Side-chain swaps in a minibinder against 3-hydroxyacyl-ACP dehydratase

The surface that concerns us lies on 3-hydroxyacyl-ACP dehydratase from Bacteroidota, an enzyme of fatty acid synthesis. It takes in a run of strand, part of a helix and several loops, with hydrophobic side chains among charged ones. A 74-residue minibinder covered it. Every structure and change in binding described here came from computation, and none was measured.

The target sequence: MKTVDITNFIPQRAPFVMIDDIVSADEKLSVTTLNIRNGHLFVKEGYFTEPGLVENMAQTAAAGTGYYAQLAGKTAPVGFIGALKNLNIIELPKVGDTIKTEVNFLNQVLNVHIVQGRVYLNNKEIANCELKIFLQES

The starting binder: NHVNVEFEFVPTEEELGQHIDYELALRLLNSYLYIVRKDAKEIEDEDERRRKVEDGERWAAEVLEKLKEGIAAQ

Here is the predicted structure of the unmutated complex.
């Protein structure tokens, strides 16, 4: 188990941080975890909501890029969601749940990354979405 | 719960240097409200439909307020 200060890998700060740990990252796949807590910005009535899940997937993409940038001695890029496509929510996780999010990097044109996000709870996929992520060096 | 929400977002240099978390949150919450309103249209009871939309709008406003307070504390 590695202790990671996630703010070294993404530019977001409290209360907008939607990932806890990076499990793994390489050129094509980023994997993170998040424990859903009361008081998280996007928790509503005990559930982590659609905007939270989308941002969690986007930050997972950015975290992988930030991890790779740090290995090269560079600062983490600033990432933004440019588009959502085919957001599918099977189940919203509850406070107390820990989700695992996998983001596959499918394609890149200039600073735009096309990624497929998938969120898992108890090894079952609960959400997926295709995202366009704009990454800029800061 | 299948939703297609598309928007184009290319941040300006100003957005990159100021409160970008707030602008991102606004876009996410607008997408959320789109979903809430779309789902509400399937509710036959007028009072229930109105309450669902109002509840979503109130929560979105609360989220933005929490975010502004968090930014001001930094």
């Amino acid at each position: 188990m590695k202790t990671v200060d996630i703010t070294n890998f993404i530019p977001q700060r409290a209360p907008f941080v939607m990932i806890d740990d990076i499990v793994s990252a390489d050129e094509k796949l980023s994997v993170t975890t998040l424990n859903i807590r009361n008081g998280h910005l996007f928790v509503k009535e005990g559930y982590f909501t659609e905007p939270g899940l989308v941002e969690n997937m986007a930050q997972t993409a950015a975290a992988g890029t930030g991890y790779y940038a740090q290995l090269a001695g560079k600062t983490a890029p600033v990432g933004f969601i440019g588009a959502l496509k085919n957001l599918n929510i099977i189940e919203l996780p509850k406070v107390g749940d820990t989700i695992k999010t996998e983001v596959n990097f499918l394609n890149q044109v200039l600073n735009v990354h096309i990624v497929q996000g998938r969120v898992y709870l108890n090894n079952k996929e609960i959400a997926n979405c295709e995202l366009k992520i704009f990454l800029q060096e800061s | 719960n299948h939703v297609n929400v598309e928007f184009e977002f290319v941040p300006t240099e100003e957005e990159l240097g100021q409160h970008i978390d707030y602008e991102l949150a606004l876009r996410l919450l607008n997408s959320y409200l789109y979903i809430v309103r779309k789902d509400a249209k399937e509710i036959e009871d007028e009072d229930e439909r109105r309450r669902k939309v109002e509840d979503g709008e109130r929560w979105a406003a609360e989220v933005l307020e929490k975010l502004k307070e968090g930014i001001a504390a930094q």

The binder's strand lay along target residues I81 to I89. Its second helix crossed target F80, F16 and V54, and its third covered the target loop from L41 to K44. Each round made swaps in the binder and compared the variant with the template, meaning the best design so far.

Round 1, F9M/I20P/D21R, was predicted to diminish binding. Binder F9 had touched target I81, while binder I20 and D21, early in the second helix, had met target F80, Q12 and F16. The variant could not be placed reliably, so its contacts are unknown. Proline may have disturbed the helix, but its effect was not isolated.

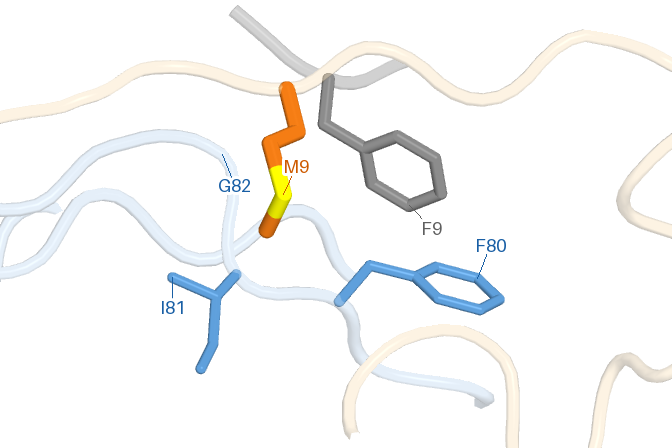
F9M laid onto the earlier pose by target F80, I81 and G82, with the old side chain gray, the new one orange and target residues blue. The close-ups each come from a single predicted structure, whose polar contacts are dashed; some don't hold up in repeat predictions, and the text doesn't count them.

In round 2, L24N/R27F/L67V was predicted to boost binding greatly. In the second helix, binder L24 had rested on target F16 and F80; asparagine kept F16 and hydrogen-bonded to the backbone of target G79 and I81. Binder R27 had lacked a steady partner, whereas phenylalanine lay across target I81 through L84. In the third helix, binder V67 kept target L41 and traded P15 for F16. The new hydrogen bonds and aromatic cover plausibly both helped, and all three swaps entered the template.

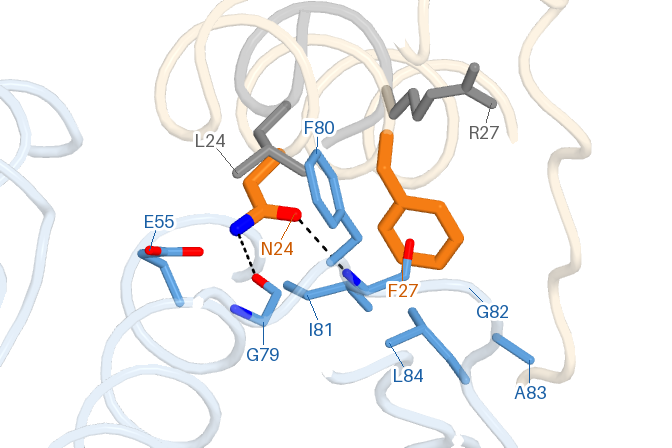
L24N and R27F beside target E55 and G79 through L84.

Round 3 tried F7M/L28F/V63L, and predicted binding diminished sharply. Binder F7 had paired with target L84, and binder V63 had touched target L41 and F42. Binder L28, in the second helix, had nestled among target F42, P51, V54, E55 and I81. A ring might have crowded that pocket, but without a trustworthy pose this remains a guess.

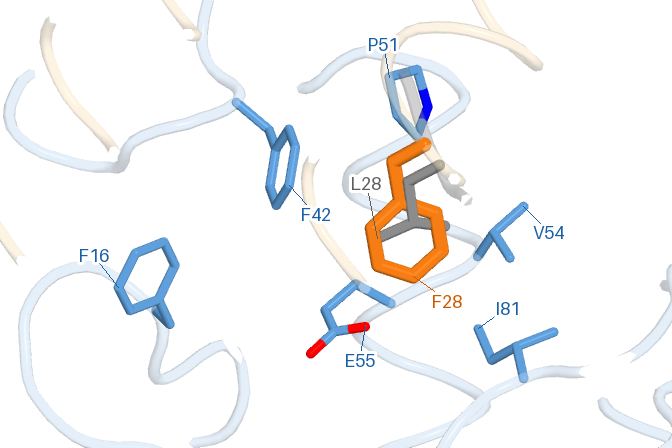
L28F among target F16, F42, P51, V54, E55 and I81.

L28N/I35K/G70Y, in round 4, was expected to diminish binding severely. Asparagine at binder position 28 held only target P51 and V54, and binder K35 largely let go of target E50 despite the opposite charge. Binder Y70 reached target R13, P15 and F16, far more than glycine had. That gain apparently could not offset the losses, which included putting a polar group in a mostly oily pocket.

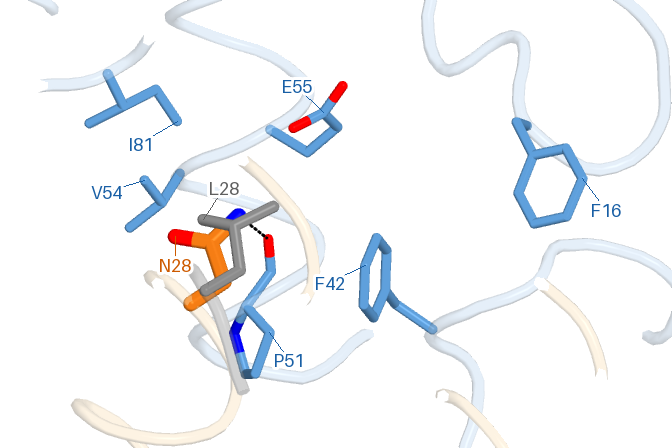
L28N with target F42, P51, V54 and their neighbours.

Round 5 brought D21V/A25V, which diminished modelled binding. Binder D21 had touched target Q12 and F16 and hydrogen-bonded to the backbone of target R13; valine kept only F16. Binder A25 had also sat against target F16, but valine there merely grazed target L41 and F42. Either loss could have mattered, as could valine's modest taste for helices.

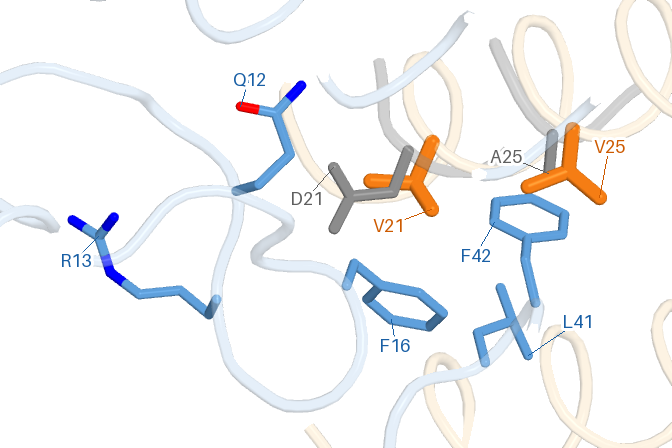
D21V and A25V near target Q12, R13, F16, L41 and F42.

Round 6 took D21R alone, and it was predicted to diminish binding. Arginine stayed on target F16 but lost Q12 and the bond to R13, and backbone pairing along the binder's strand loosened. A long, positive side chain may be ill suited to a target loop that carries its own arginine.

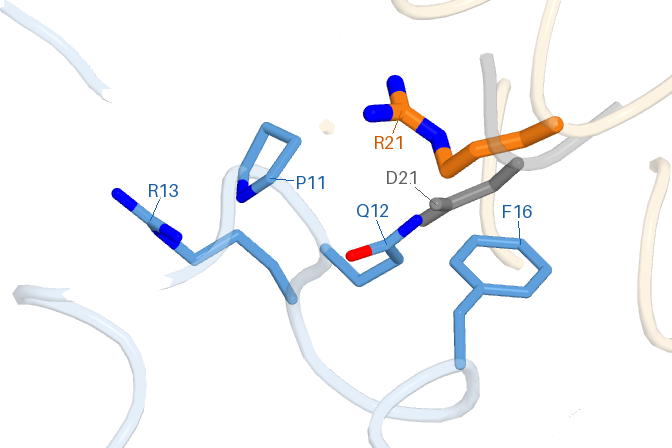
D21R beside target P11, Q12, R13 and F16.

With W59Y in round 7, computed binding diminished. The tryptophan, in the binder's third helix, had spread over target F42, K44, T49 and P51. Tyrosine stayed against K44 and T49 and made hydrogen bonds to T49 and the F42 backbone. Broad nonpolar cover seemed to be worth more here than those added bonds.

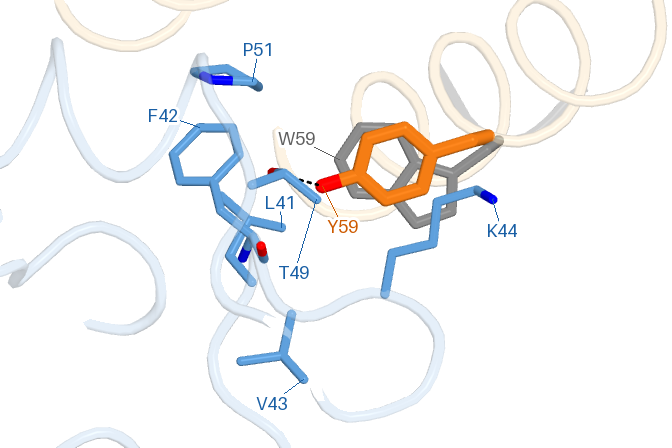
W59Y against target L41 through K44, T49 and P51.

Round 8, N24F/F27W, was predicted to diminish binding by a wide margin. Binder F24 touched target E55 and I81, but its ring could not make asparagine's hydrogen bonds. Binder W27 retained only target L84 from the stretch that phenylalanine had covered. The larger side chains apparently matched the target strand less well.

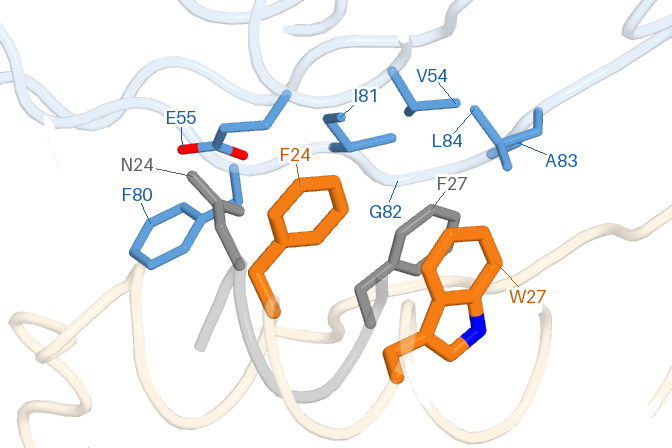
N24F and F27W by target V54, E55 and F80 through L84.

D21Q, in round 9, left predicted binding about the same. Glutamine preserved the contacts with target Q12 and F16 and the bond to the R13 backbone, suggesting that a negative charge was unnecessary. The pose shifted, trading some strand pairing for contacts near the binder's C terminus. The template kept aspartate.

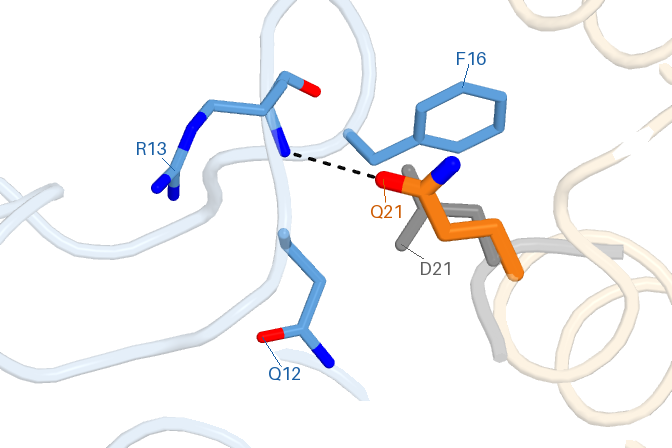
D21Q beside target Q12, R13 and F16.

Round 10 combined N24W/K66I and diminished the expected binding. Binder W24 gave up the bonds to target G79 and I81, instead meeting target V54 and L84 and hydrogen-bonding to E55 in a shifted pose. Binder position 66, in the third helix, touched target L41 either way, so position 24 was the likelier cause.

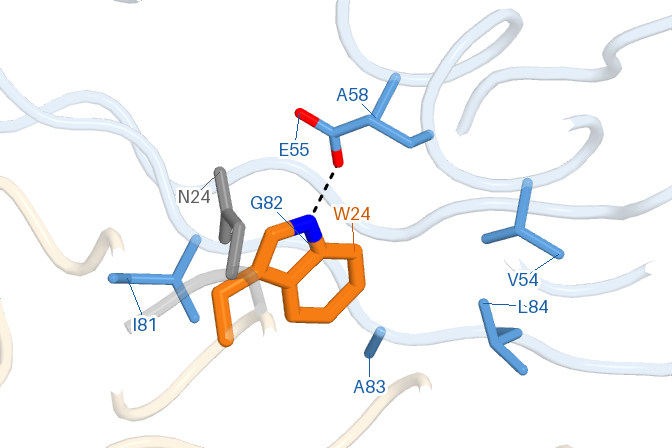
W24 replacing binder N24 near target V54, E55, I81 and L84.

For round 11, S31K/W59E, the prediction was diminished binding. Binder K31, in the second helix, reached target L84, which serine had only brushed. Binder E59 formed a salt bridge with target K44 but abandoned F42, T49 and P51. An exposed charge pair was probably poor payment for the ring's packing.

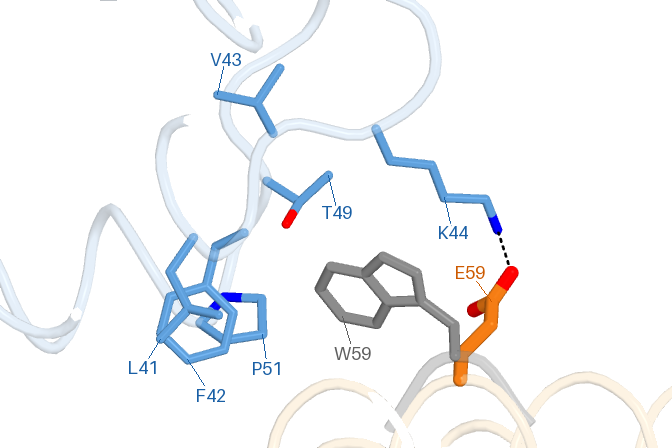
W59E with target F42, K44, T49 and P51.

In round 12, D21T/N24F diminished predicted binding steeply. Binder T21 kept only target F16, and binder F24 only target F80. The hydrogen bonds from these positions to the backbone of target R13, G79 and I81 all vanished, which likely loosened the start of the second helix.

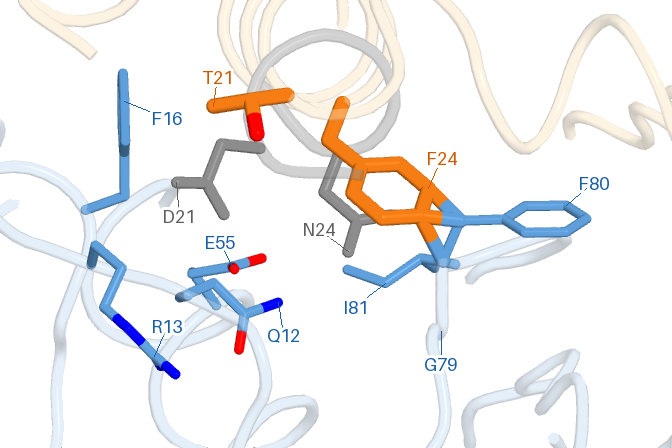
N24F and D21T near target Q12, R13, F16 and G79 through I81.

Round 13 introduced N4Y/V5W/W59L and was modelled to diminish binding greatly. Binder position 4 remained marginal, while W5 lost the backbone pairing that valine had made with target N86 and L87. Binder L59 touched only target K44, whose salt bridge to binder D55 disappeared. Both the strand and the third helix suffered, so the blame cannot be divided.

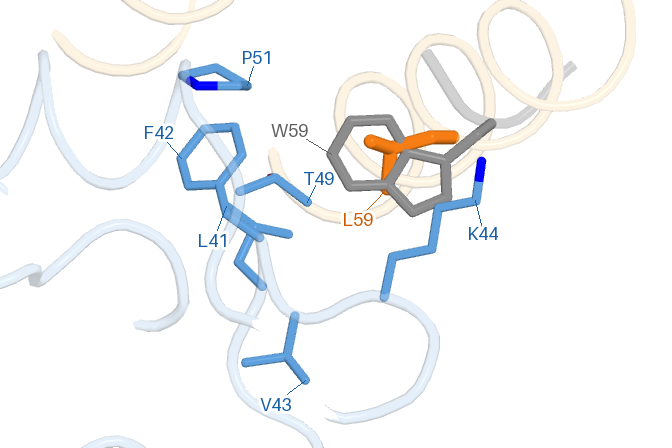
W59L against target L41 through K44, T49 and P51.

The lone swap N24E, in round 14, was predicted to diminish binding. Glutamate still touched target F16 and bonded to the I81 backbone, but it lost G79 and put a negative charge near target E55. Asparagine's neutral amide can both donate and accept hydrogen bonds, which probably suited this spot better.

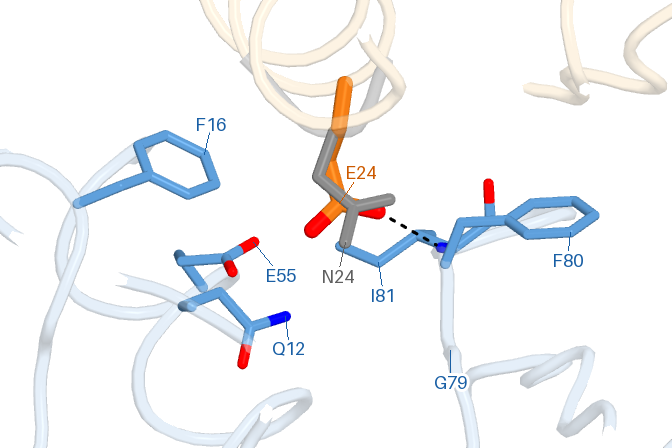
N24E among target F16, E55, G79 and I81.

Round 15 made the swap E6D, which was predicted to boost binding. This residue in the binder's strand stayed against target K85 and gained a hydrogen bond to the backbone of target N86. Nearby, binder V3 switched its backbone pairing from target N88 to I89. The shorter side chain may have helped the strands settle together, and D6 joined the template.

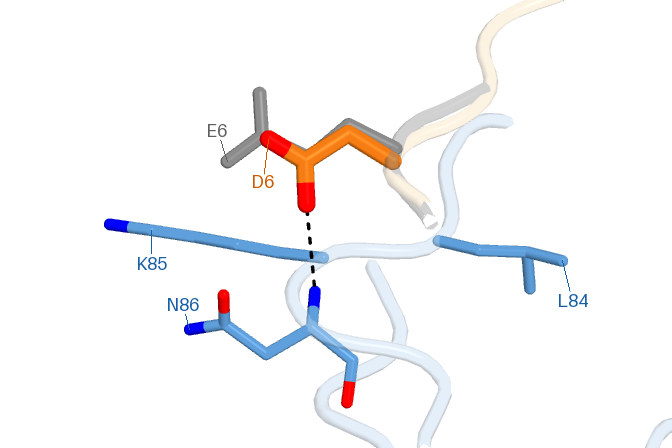
E6D beside target L84, K85 and N86.

E23I/S31L followed in round 16 and boosted computed binding. Binder position 23, in the second helix, touched target F80 before and after, but now offered the ring a nonpolar partner. Where binder S31 had scarcely reached target L84, leucine pressed against target V54, L84 and L87. Better hydrophobic burial was the likely reason, and both swaps were carried forward.

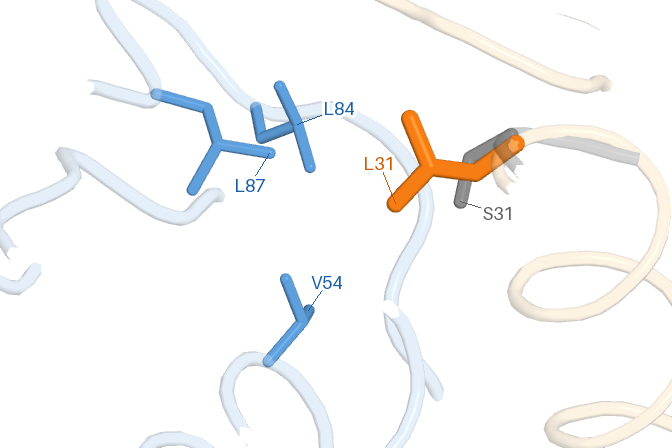
S31L with target V54, L84 and L87.

Round 17, D21I, made no appreciable difference to predicted binding. Isoleucine kept target F16 and lost Q12, while other contacts came and went. In this template binder D21 already lacked its bond to target R13, so perhaps there was less to lose. Aspartate stayed.

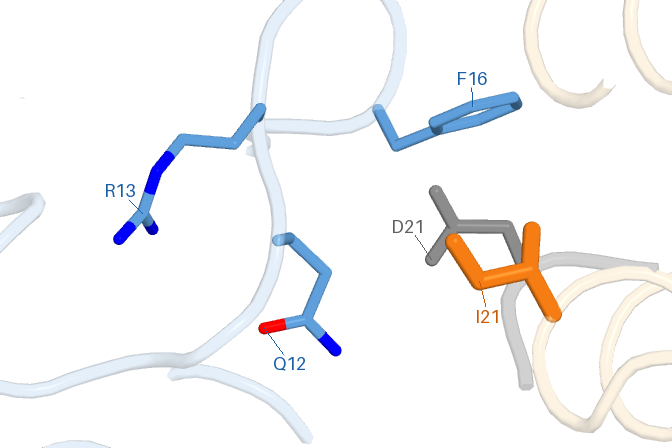
D21I near target Q12, R13 and F16.

In round 18, F7I/L29Y was predicted to diminish binding heavily. Binder I7 kept both backbone pairing and side-chain contact with target L84. Binder L29, in the second helix, had only skimmed target F42, and tyrosine found no steady partner. Binder V3 lost its hold on target I89, but the contacts do not explain so large a drop.

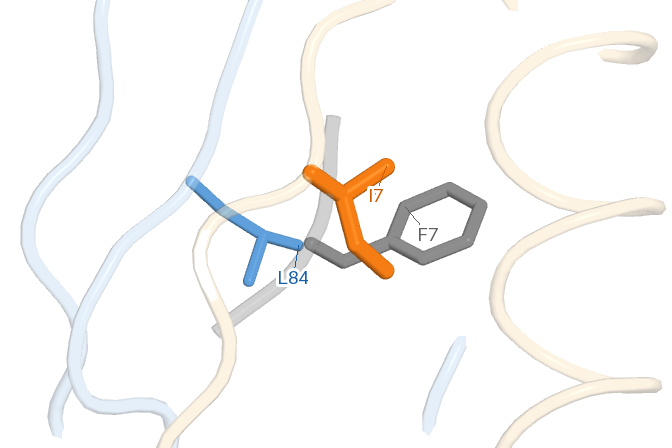
F7I beside target L84.

Round 19 tested V5A/A61K, with expected binding essentially unchanged. Binder A5 remained paired with the backbone of target L87, although valine's packing there and its bond to target N86 were lost. Binder position 61, in the third helix, had no steady target contact in either form. Neither swap was kept.

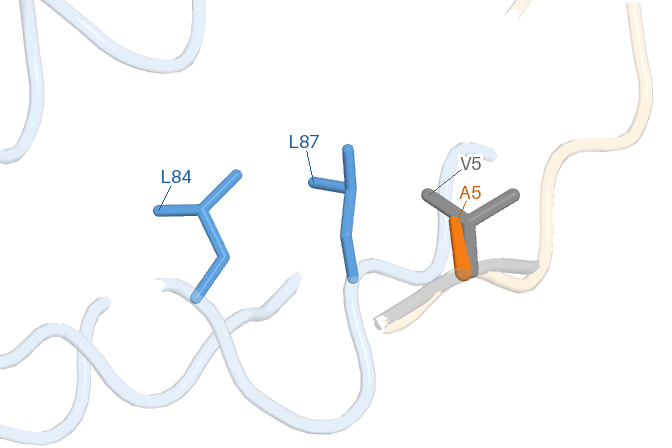
V5A near target L84 and L87.

The best design in the series was therefore the template from round 16, carrying E6D/E23I/L24N/R27F/S31L/L67V. It was predicted to bind far better than the start, with a confidently modelled interface.

Its sequence: NHVNVDFEFVPTEEELGQHIDYINALFLLNLYLYIVRKDAKEIEDEDERRRKVEDGERWAAEVLEKVKEGIAAQ

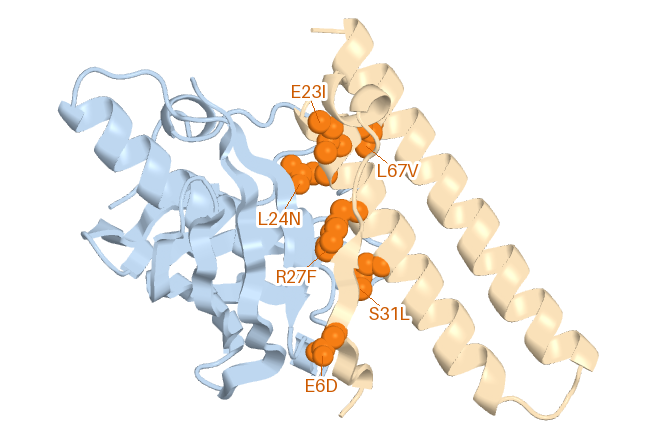
The whole final complex, with the target pale blue, the binder pale orange and side chains that differ from the start as orange spheres.

So what did this target want from a binder? The predictions favored a binder strand paired with the target backbone from G82 to I89, with aspartate preferred to glutamate at binder position 6 and phenylalanine retained at 7. In the second helix they favored a small, neutral amide at 24, bonded to the backbone of target G79 and I81. Around it belonged hydrophobic side chains: binder I23 on target F80, binder F27 along target I81 to L84, and binder L28 and L31 around target V54. In the third helix they favored tryptophan at 59, spanning target F42, K44, T49 and P51, with binder V63 and V67 against target L41. Several of these residues were only ever judged in combination.

Binder position 21 accepted glutamine or isoleucine, and positions 5 and 61 tolerated alanine and lysine. The clearest things to avoid in the binder, each predicted to diminish binding on its own, were arginine at 21, glutamate at 24 and tyrosine at 59. The combined swaps also argued against aromatic rings at 24, still smaller side chains at 59, and a bulkier or polar replacement for L28.